Mutating a minibinder against profilin

The target was profilin from Anura.

Target sequence: MSGWNGYVDSLTCDKVQEACICGYKGTPSVWACTAGGTFNNITASEISALVSDNREKLFVNGLTLAGMRCSVLRDEFAVADNQVMDLRTKNPNGPTFNISICKTEQALVIVMGKAEVHGGCLNKKVFDMGKYLRCSGY

Starting binder sequence: QLSPEEREEVERLRRMLRALRPFLKDNGYSLEEAQRIFEKMREEFAGNPAFLEVYLEEYRKLIEEFRQ

Predicted structure:
């Protein structure tokens, strides 16, 4: 899918270790992701879970991204003009990372912060991207 | 004349650049950094002259907005 690598670059910064853009309609897939990162391995099943109807199940059971176990911290996908979800990776033997995801009509925008990066920073970044994508008609 | 498929792709690029421009300004990018990101977008659409016109218009707006 053309054009999304520039978007991934715009999201990857000193506070963001990995970003990706996914399509969730039809057959879900990763459209672009940070080179050398893990998000290229996100599966169609994992993307479908992110947009699934049973939101409470996500809180109870958690989810995976590229096989990484995550807990759901906050889910505002159903909140008009927000549509952001916050996660944290689970790792009993090492660092954990915050993840924020926005949902637009066509796409999910996912960012994972570096160690010790606060979730609020990531949340705002994907909120802004989602806002501008929706305003442009994406 | 552009085919219907080509018109859809040109509009897609326009929407993507229109969203990206204010995102870069609001998220603390320098003009130089924003220009590099726009050039990467151009490279992904390279080889299609119909996209060049849309790209240049949005690039001009990028420059103008960052200089304000």
């Amino acid at each position: 899918m053309s054009g999304w690598n520039g978007y991934v670059d715009s999201l990857t910064c000193d506070k963001v270790q990995e970003a990706c853009i996914c399509g969730y309609k039809g057959t879900p897939s990763v459209w672009a992701c940070t080179a050398g990162g893990t998000f290229n391995n996100i599966t169609a099943s994992e993307i479908s879970a992110l947009v699934s109807d049973n939101r409470e199940k996500l809180f109870v059971n958690g989810l995976t991204l590229a096989g990484m176990r995550c807990s759901v911290l906050r889910d505002e996908f159903a909140v008009a003009d927000n549509q952001v979800m916050d996660l944290r990776t689970k790792n009993p033997n090492g660092p954990t990372f915050n993840i924020s995801i926005c949902k637009t009509e066509q796409a999910l925008v996912i960012v994972m912060g570096k160690a010790e990066v606060h979730g609020g920073c990531l949340n705002k970044k994907v909120f802004d991207m989602g806002k501008y994508l929706r305003c442009s008609g994406y | 004349q552009l085919s219907p498929e080509e018109r859809e792709e040109v509009e897609r690029l326009r929407r993507m650049l229109r969203a990206l421009r204010p995102f870069l300004k609001d998220n603390g990018y320098s003009l130089e950094e924003a220009q590099r990101i726009f050039e990467k977008m151009r490279e992904e659409f390279a080889g299609n002259p119909a996209f060049l016109e849309v790209y240049l218009e949005e690039y001009r707006k990028l420059i103008e907005e960052f200089r304000q």

All structures and outcomes described here were computed from predicted models of the binding interface, not measured.

1. The first design made R15Y, F23L and D26M in the binder's helix 1, and predicted binding was much weaker than for the starting sequence, which remained the reference. The smaller L23 lost phenylalanine's packing against target S10, L11, K125 and D128, and M26 lacked aspartate's hydrogen bond to target Y132. The binder shifted, with Y15 leaving target S136 for a patch around W31 and T104.

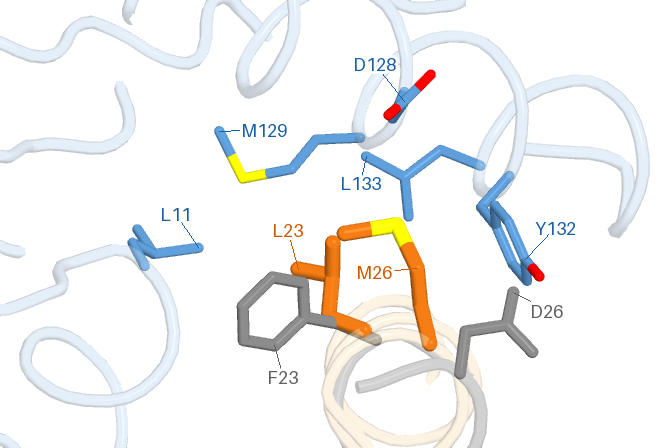
F23L and D26M near target M129 and Y132, with the old binder laid onto the new pose, old side chains gray, new ones orange and target residues blue. Throughout, dashed lines are the polar contacts of just the one model drawn; the text goes by what most predictions agree on, which may be fewer bonds.

2. M16L, in helix 1, strengthened predicted binding and became the reference. Leucine kept methionine's contacts with target G3, W4, Y7 and Y138, while binder E44 gained a hydrogen bond to target N5. The less flexible leucine may fill this aromatic patch at a lower cost in mobility.

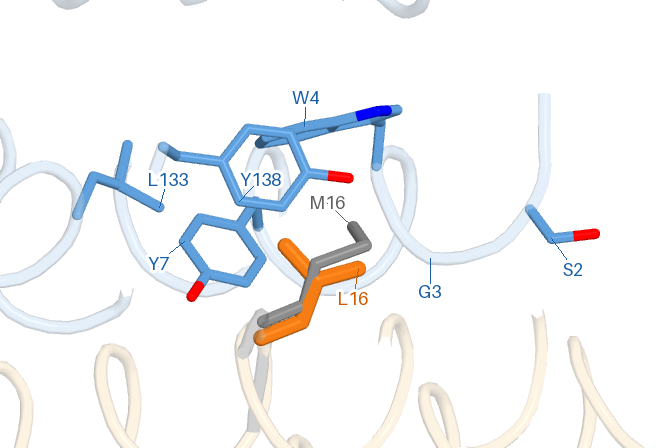
M16L beside target G3, W4, Y7 and Y138.

3. With A19G in helix 1, the modelled interaction got much weaker. Alanine's methyl group had rested against target Y132 and L133, whereas glycine only grazed the surface. Lost packing or a looser helix may have been costly in this sequence context.

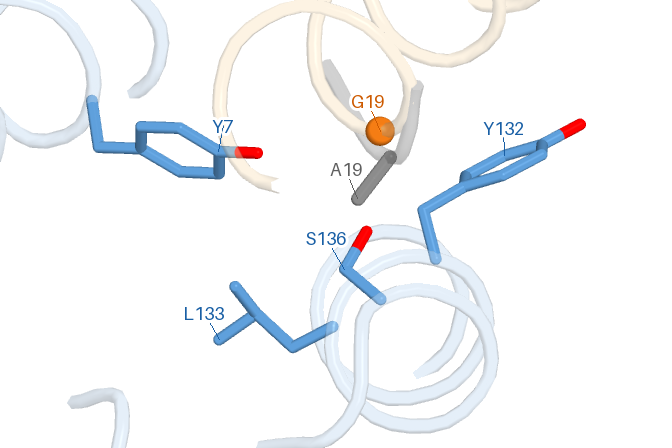
A19G near target Y7, Y132, L133 and S136.

4. Y29F, in the loop after helix 1, left predicted binding about the same and was not kept. The ring still lay against target S10 but lost its hydrogen bond to that residue's backbone, suggesting that the hydroxyl was dispensable.

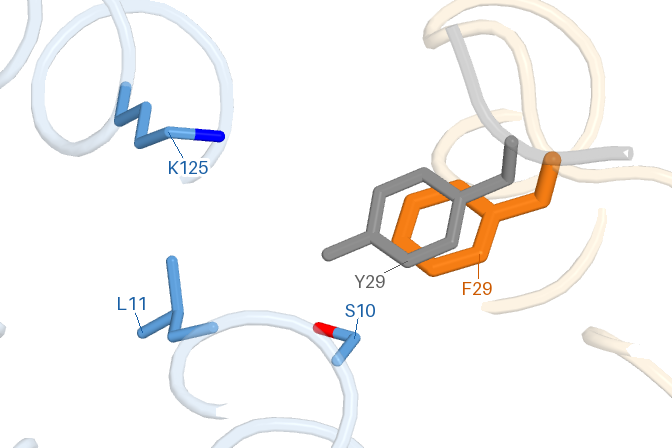
Y29F near target S10, L11 and K125.

5. L24Y, in helix 1, made predicted binding much weaker. Tyrosine packed against and hydrogen-bonded to target S10, which leucine had hardly reached, but binder R12 and R15 lost hydrogen bonds to target S2 and S136. Accommodating the large ring may have disturbed the rest of the interface.

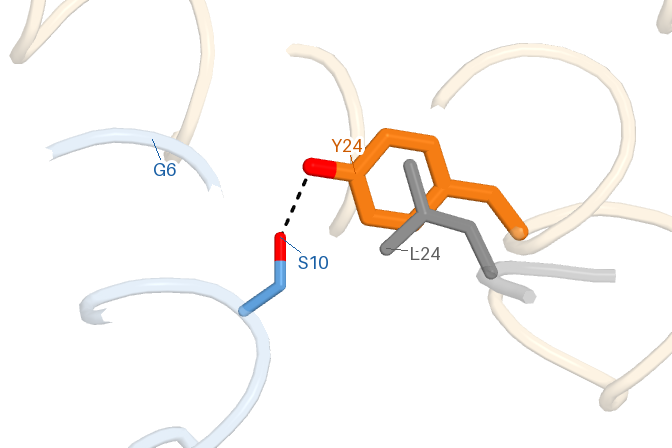
L24Y beside target G6 and S10.

6. Combining F23E in helix 1, Y29Q in the loop and E44I in helix 2 greatly weakened the modelled interaction. No reliable pose emerged, so the new contacts were unknown. The mutations removed the rings that had met target S10 and the carboxylate that had bonded to the backbone of target G3, N5 and G6.

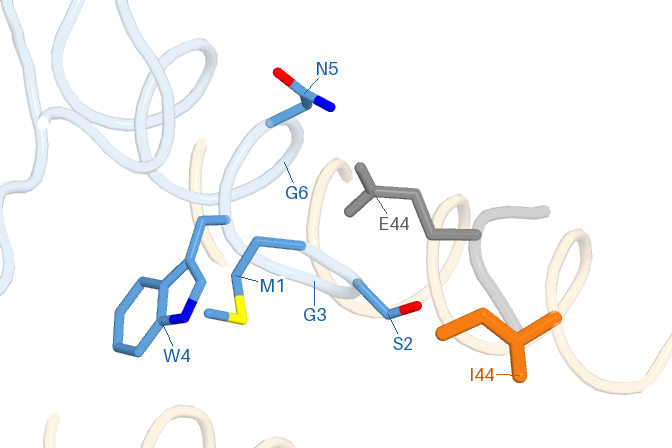
E44I near target G3, N5 and G6, with the variant laid onto the earlier design's pose.

7. Predicted binding was essentially unchanged by Q35R in helix 2, and the reference stayed. Neither side chain made lasting contact with the target, so the added charge apparently found no partner there.

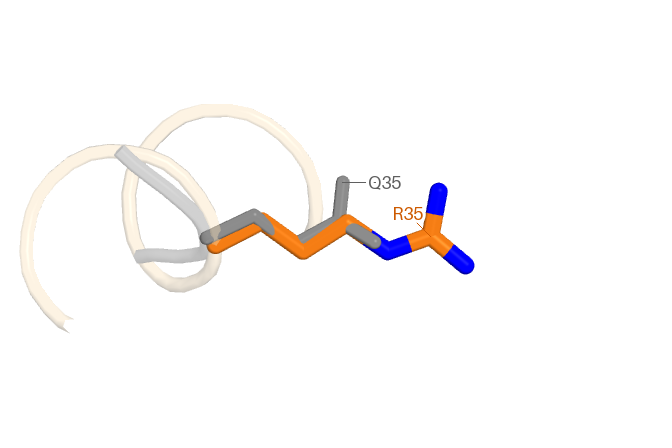
Q35R, with no target residue close enough to be drawn.

8. D26F in helix 1 and E44Y in helix 2 gave much weaker predicted binding. F26 lost the contacts with target Y132, though its backbone bonded to target K124. Y44 held on to target N5 but lost glutamate's bonds to the target backbone. Exposed amides at the start of a helix generally suit a carboxylate, which may explain part of the loss.

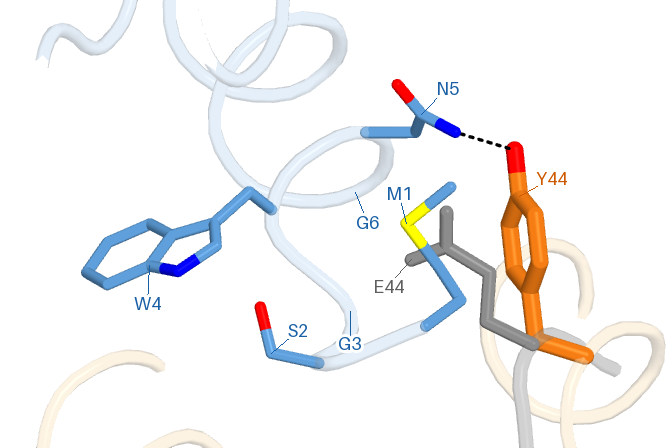
E44Y beside target G3, N5 and G6.

9. The modelled interaction got much weaker with Y29S in the loop and E44T in helix 2. S29 no longer held target S10, and T44 merely brushed target S2. Both side chains were probably too short to reach the former partners.

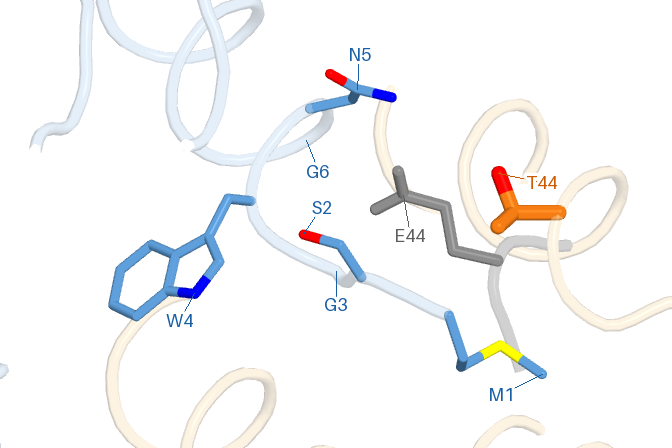
E44T near target S2, G3, N5 and G6.

10. L16W and F23S in helix 1, with Y29E in the loop, weakened predicted binding. The binder adopted a different pose, placing W16 against target L73, D86, N98, H118 and G119, while S23 and E29 made little or no contact. Tryptophan may have been too bulky for the original site, which had also lost the rings of binder F23 and Y29.

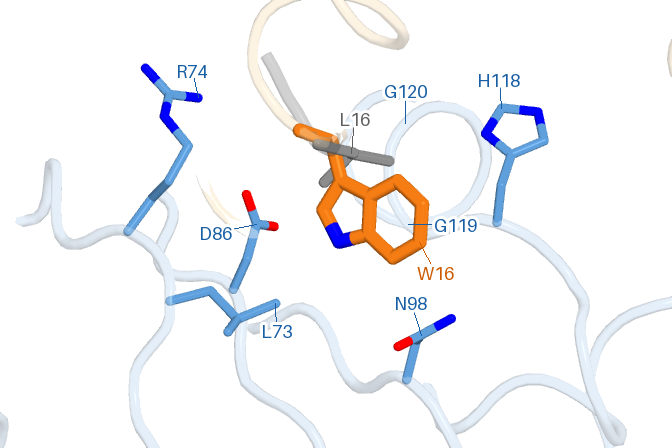
L16W among target L73, D86, N98 and H118, with the old binder laid onto the new pose.

11. R12E and A19P in helix 1, plus K40R in helix 2, left predicted binding much weaker. E12 bonded to target Y138 instead of the S2 backbone, and R40 lost lysine's salt bridge to target D9. P19 still touched target Y132, but proline lacks an amide hydrogen and may have distorted the helix.

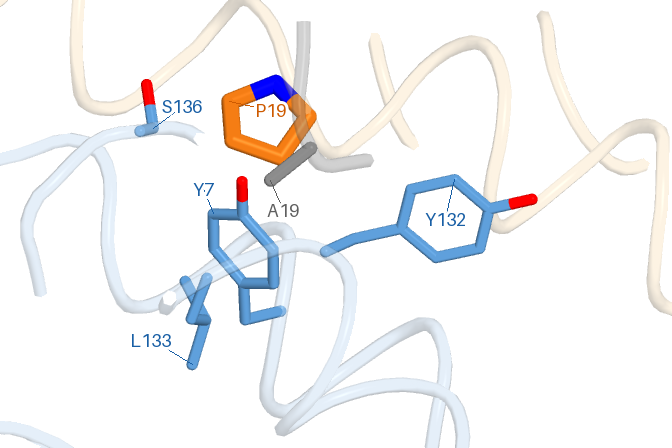
A19P near target Y132, L133 and S136.

12. With N27L in helix 1 and E44D in helix 2, predicted binding was weaker. L27 traded a hydrogen bond to target D128 for packing against target S10. D44 kept the bond to target N5 but not those to the target backbone, suggesting that reach mattered as well as charge.

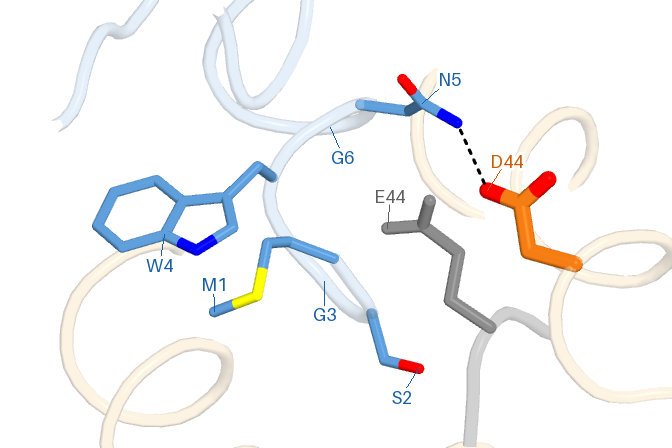
E44D beside target G3, N5 and G6.

13. L20F and D26F in helix 1, together with F45L in helix 2, made the modelled interaction much weaker. The binder could not be placed with confidence. Previously L20 had met target Y7, D26 target Y132, and F45 target S2 and G3. Crowding by the new rings was one possible cause, lost contacts another.

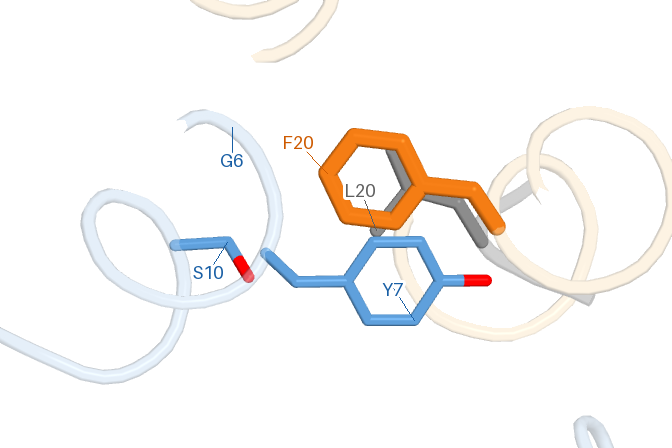
L20F near target G6, Y7 and S10.

14. N27Q in helix 1 and Y29F in the loop gave stronger predicted binding, and both joined M16L in the reference. The longer Q27 hydrogen-bonded to target K125 instead of D128, F29 stayed against target S10, and binder R12 gained a bond to target S2. Since Y29F alone had been neutral, glutamine probably contributed, either independently or in concert with F29.

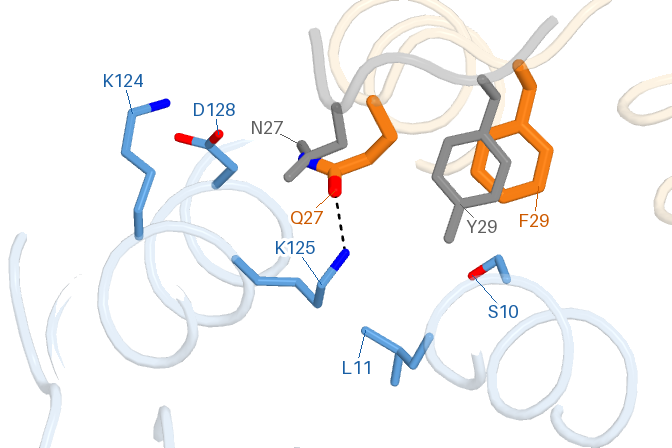
N27Q and Y29F near target S10, K125 and D128.

15. Predicted binding became much weaker after L24M and Q27N in helix 1 and F66L in helix 3. The shorter N27 lost the bond to target K125. Neither M24 nor L66 engaged the target steadily, but they may have altered the binder's internal packing, so the reversion could not take sole blame.

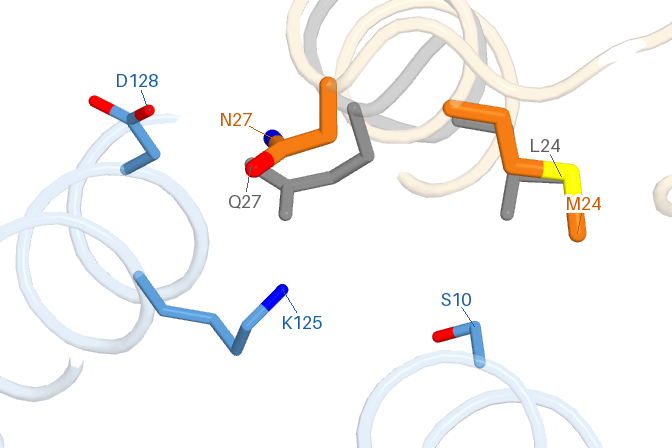
Q27N and L24M near target S10, K125 and D128.

16. R12A and L16K, both in helix 1, sharply weakened the modelled interaction. A12 lost arginine's hydrogen bonds to target S2 and most of its contact with target Y138. K16 reached the target S2 backbone but brought a charge beside target W4, Y7 and Y138, where shedding water was probably costly.

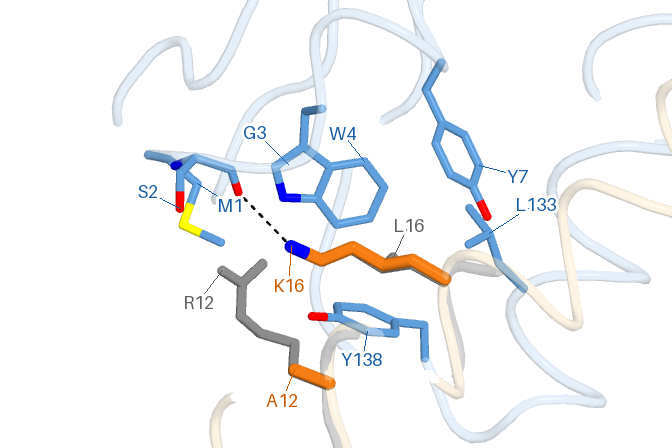
L16K and R12A near target S2, W4, Y7 and Y138.

17. A design with A19F and F23Q in helix 1 had much weaker predicted binding. It yielded no dependable pose. F19 may have crowded target Y132 and L133, while polar Q23 was probably a poor substitute for a ring that had spanned target L11, M129 and Y132.

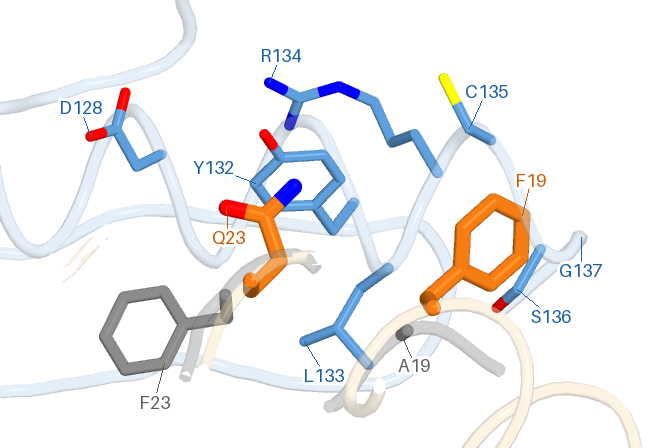
F23Q and A19F near target D128, Y132 and L133, with the variant laid onto the earlier design's pose.

18. A19G and P22G in helix 1, with L52F in helix 3, made predicted binding stronger and became the reference. Both glycines gave up most of the packing against target Y132, and position 52 had no lasting target contact before or after. Elsewhere, binder R15 gained a hydrogen bond to the target S136 backbone, Q27 bonded to target D128 and L20 met target G6, although R12 lost its bonds to target S2. A19G alone had been harmful, and the contacts did not clearly explain the reversal. Removing the proline or repacking the binder may have let helix 1 settle differently.

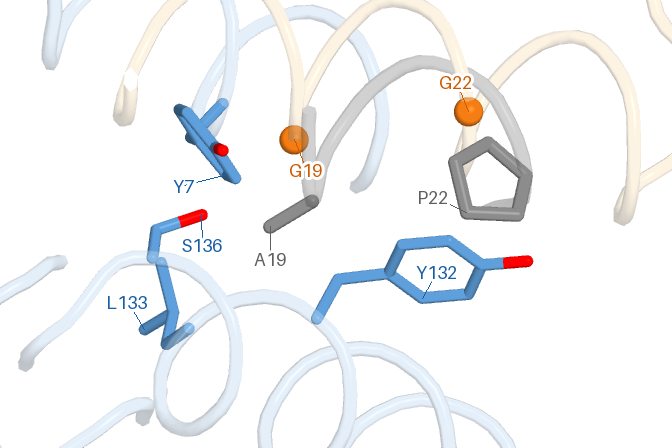
A19G and P22G near target Y7, Y132, L133 and S136.

Design 18 was the best overall. It carried M16L, A19G, P22G, N27Q, Y29F and L52F, with a confidently modelled interface and much stronger predicted binding than the start.

Final binder sequence: QLSPEEREEVERLRRLLRGLRGFLKDQGFSLEEAQRIFEKMREEFAGNPAFFEVYLEEYRKLIEEFRQ

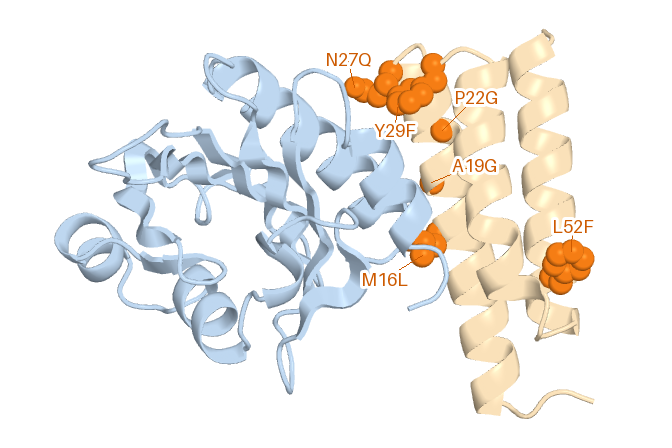
The final complex, with the target pale blue, the binder pale orange and side chains that differ from the start as orange spheres.

Against this profilin, the predictions favored a hydrophobic center of well-matched size: binder L16 against target W4, Y7 and Y138, L20 against target G6 and Y7, and F23 across target S10, M129 and Y132. A ring at binder position 29 covered target S10 without needing a hydroxyl, while binder I37, M41 and F45 lined the target's N-terminal stretch.

Around that center, they favored polar side chains with sufficient reach. Binder E44 met target G3 and N5, K40 paired with target D9, D26 bonded to target Y132, Q27 reached target K125 or D128, and R15 held target S136. Every design that replaced F23, D26 or E44 had weaker predicted binding, though each also carried other mutations.

The predictions argued against charge or great bulk at binder position 16, large rings at 19, 20 and 24, proline at 19, and shorter or nonpolar side chains at 44. Of these, only the ring at 24 was tested alone. Glycine at 19 was favored only in the design that also carried P22G and L52F, so it is best judged together with the surrounding sequence.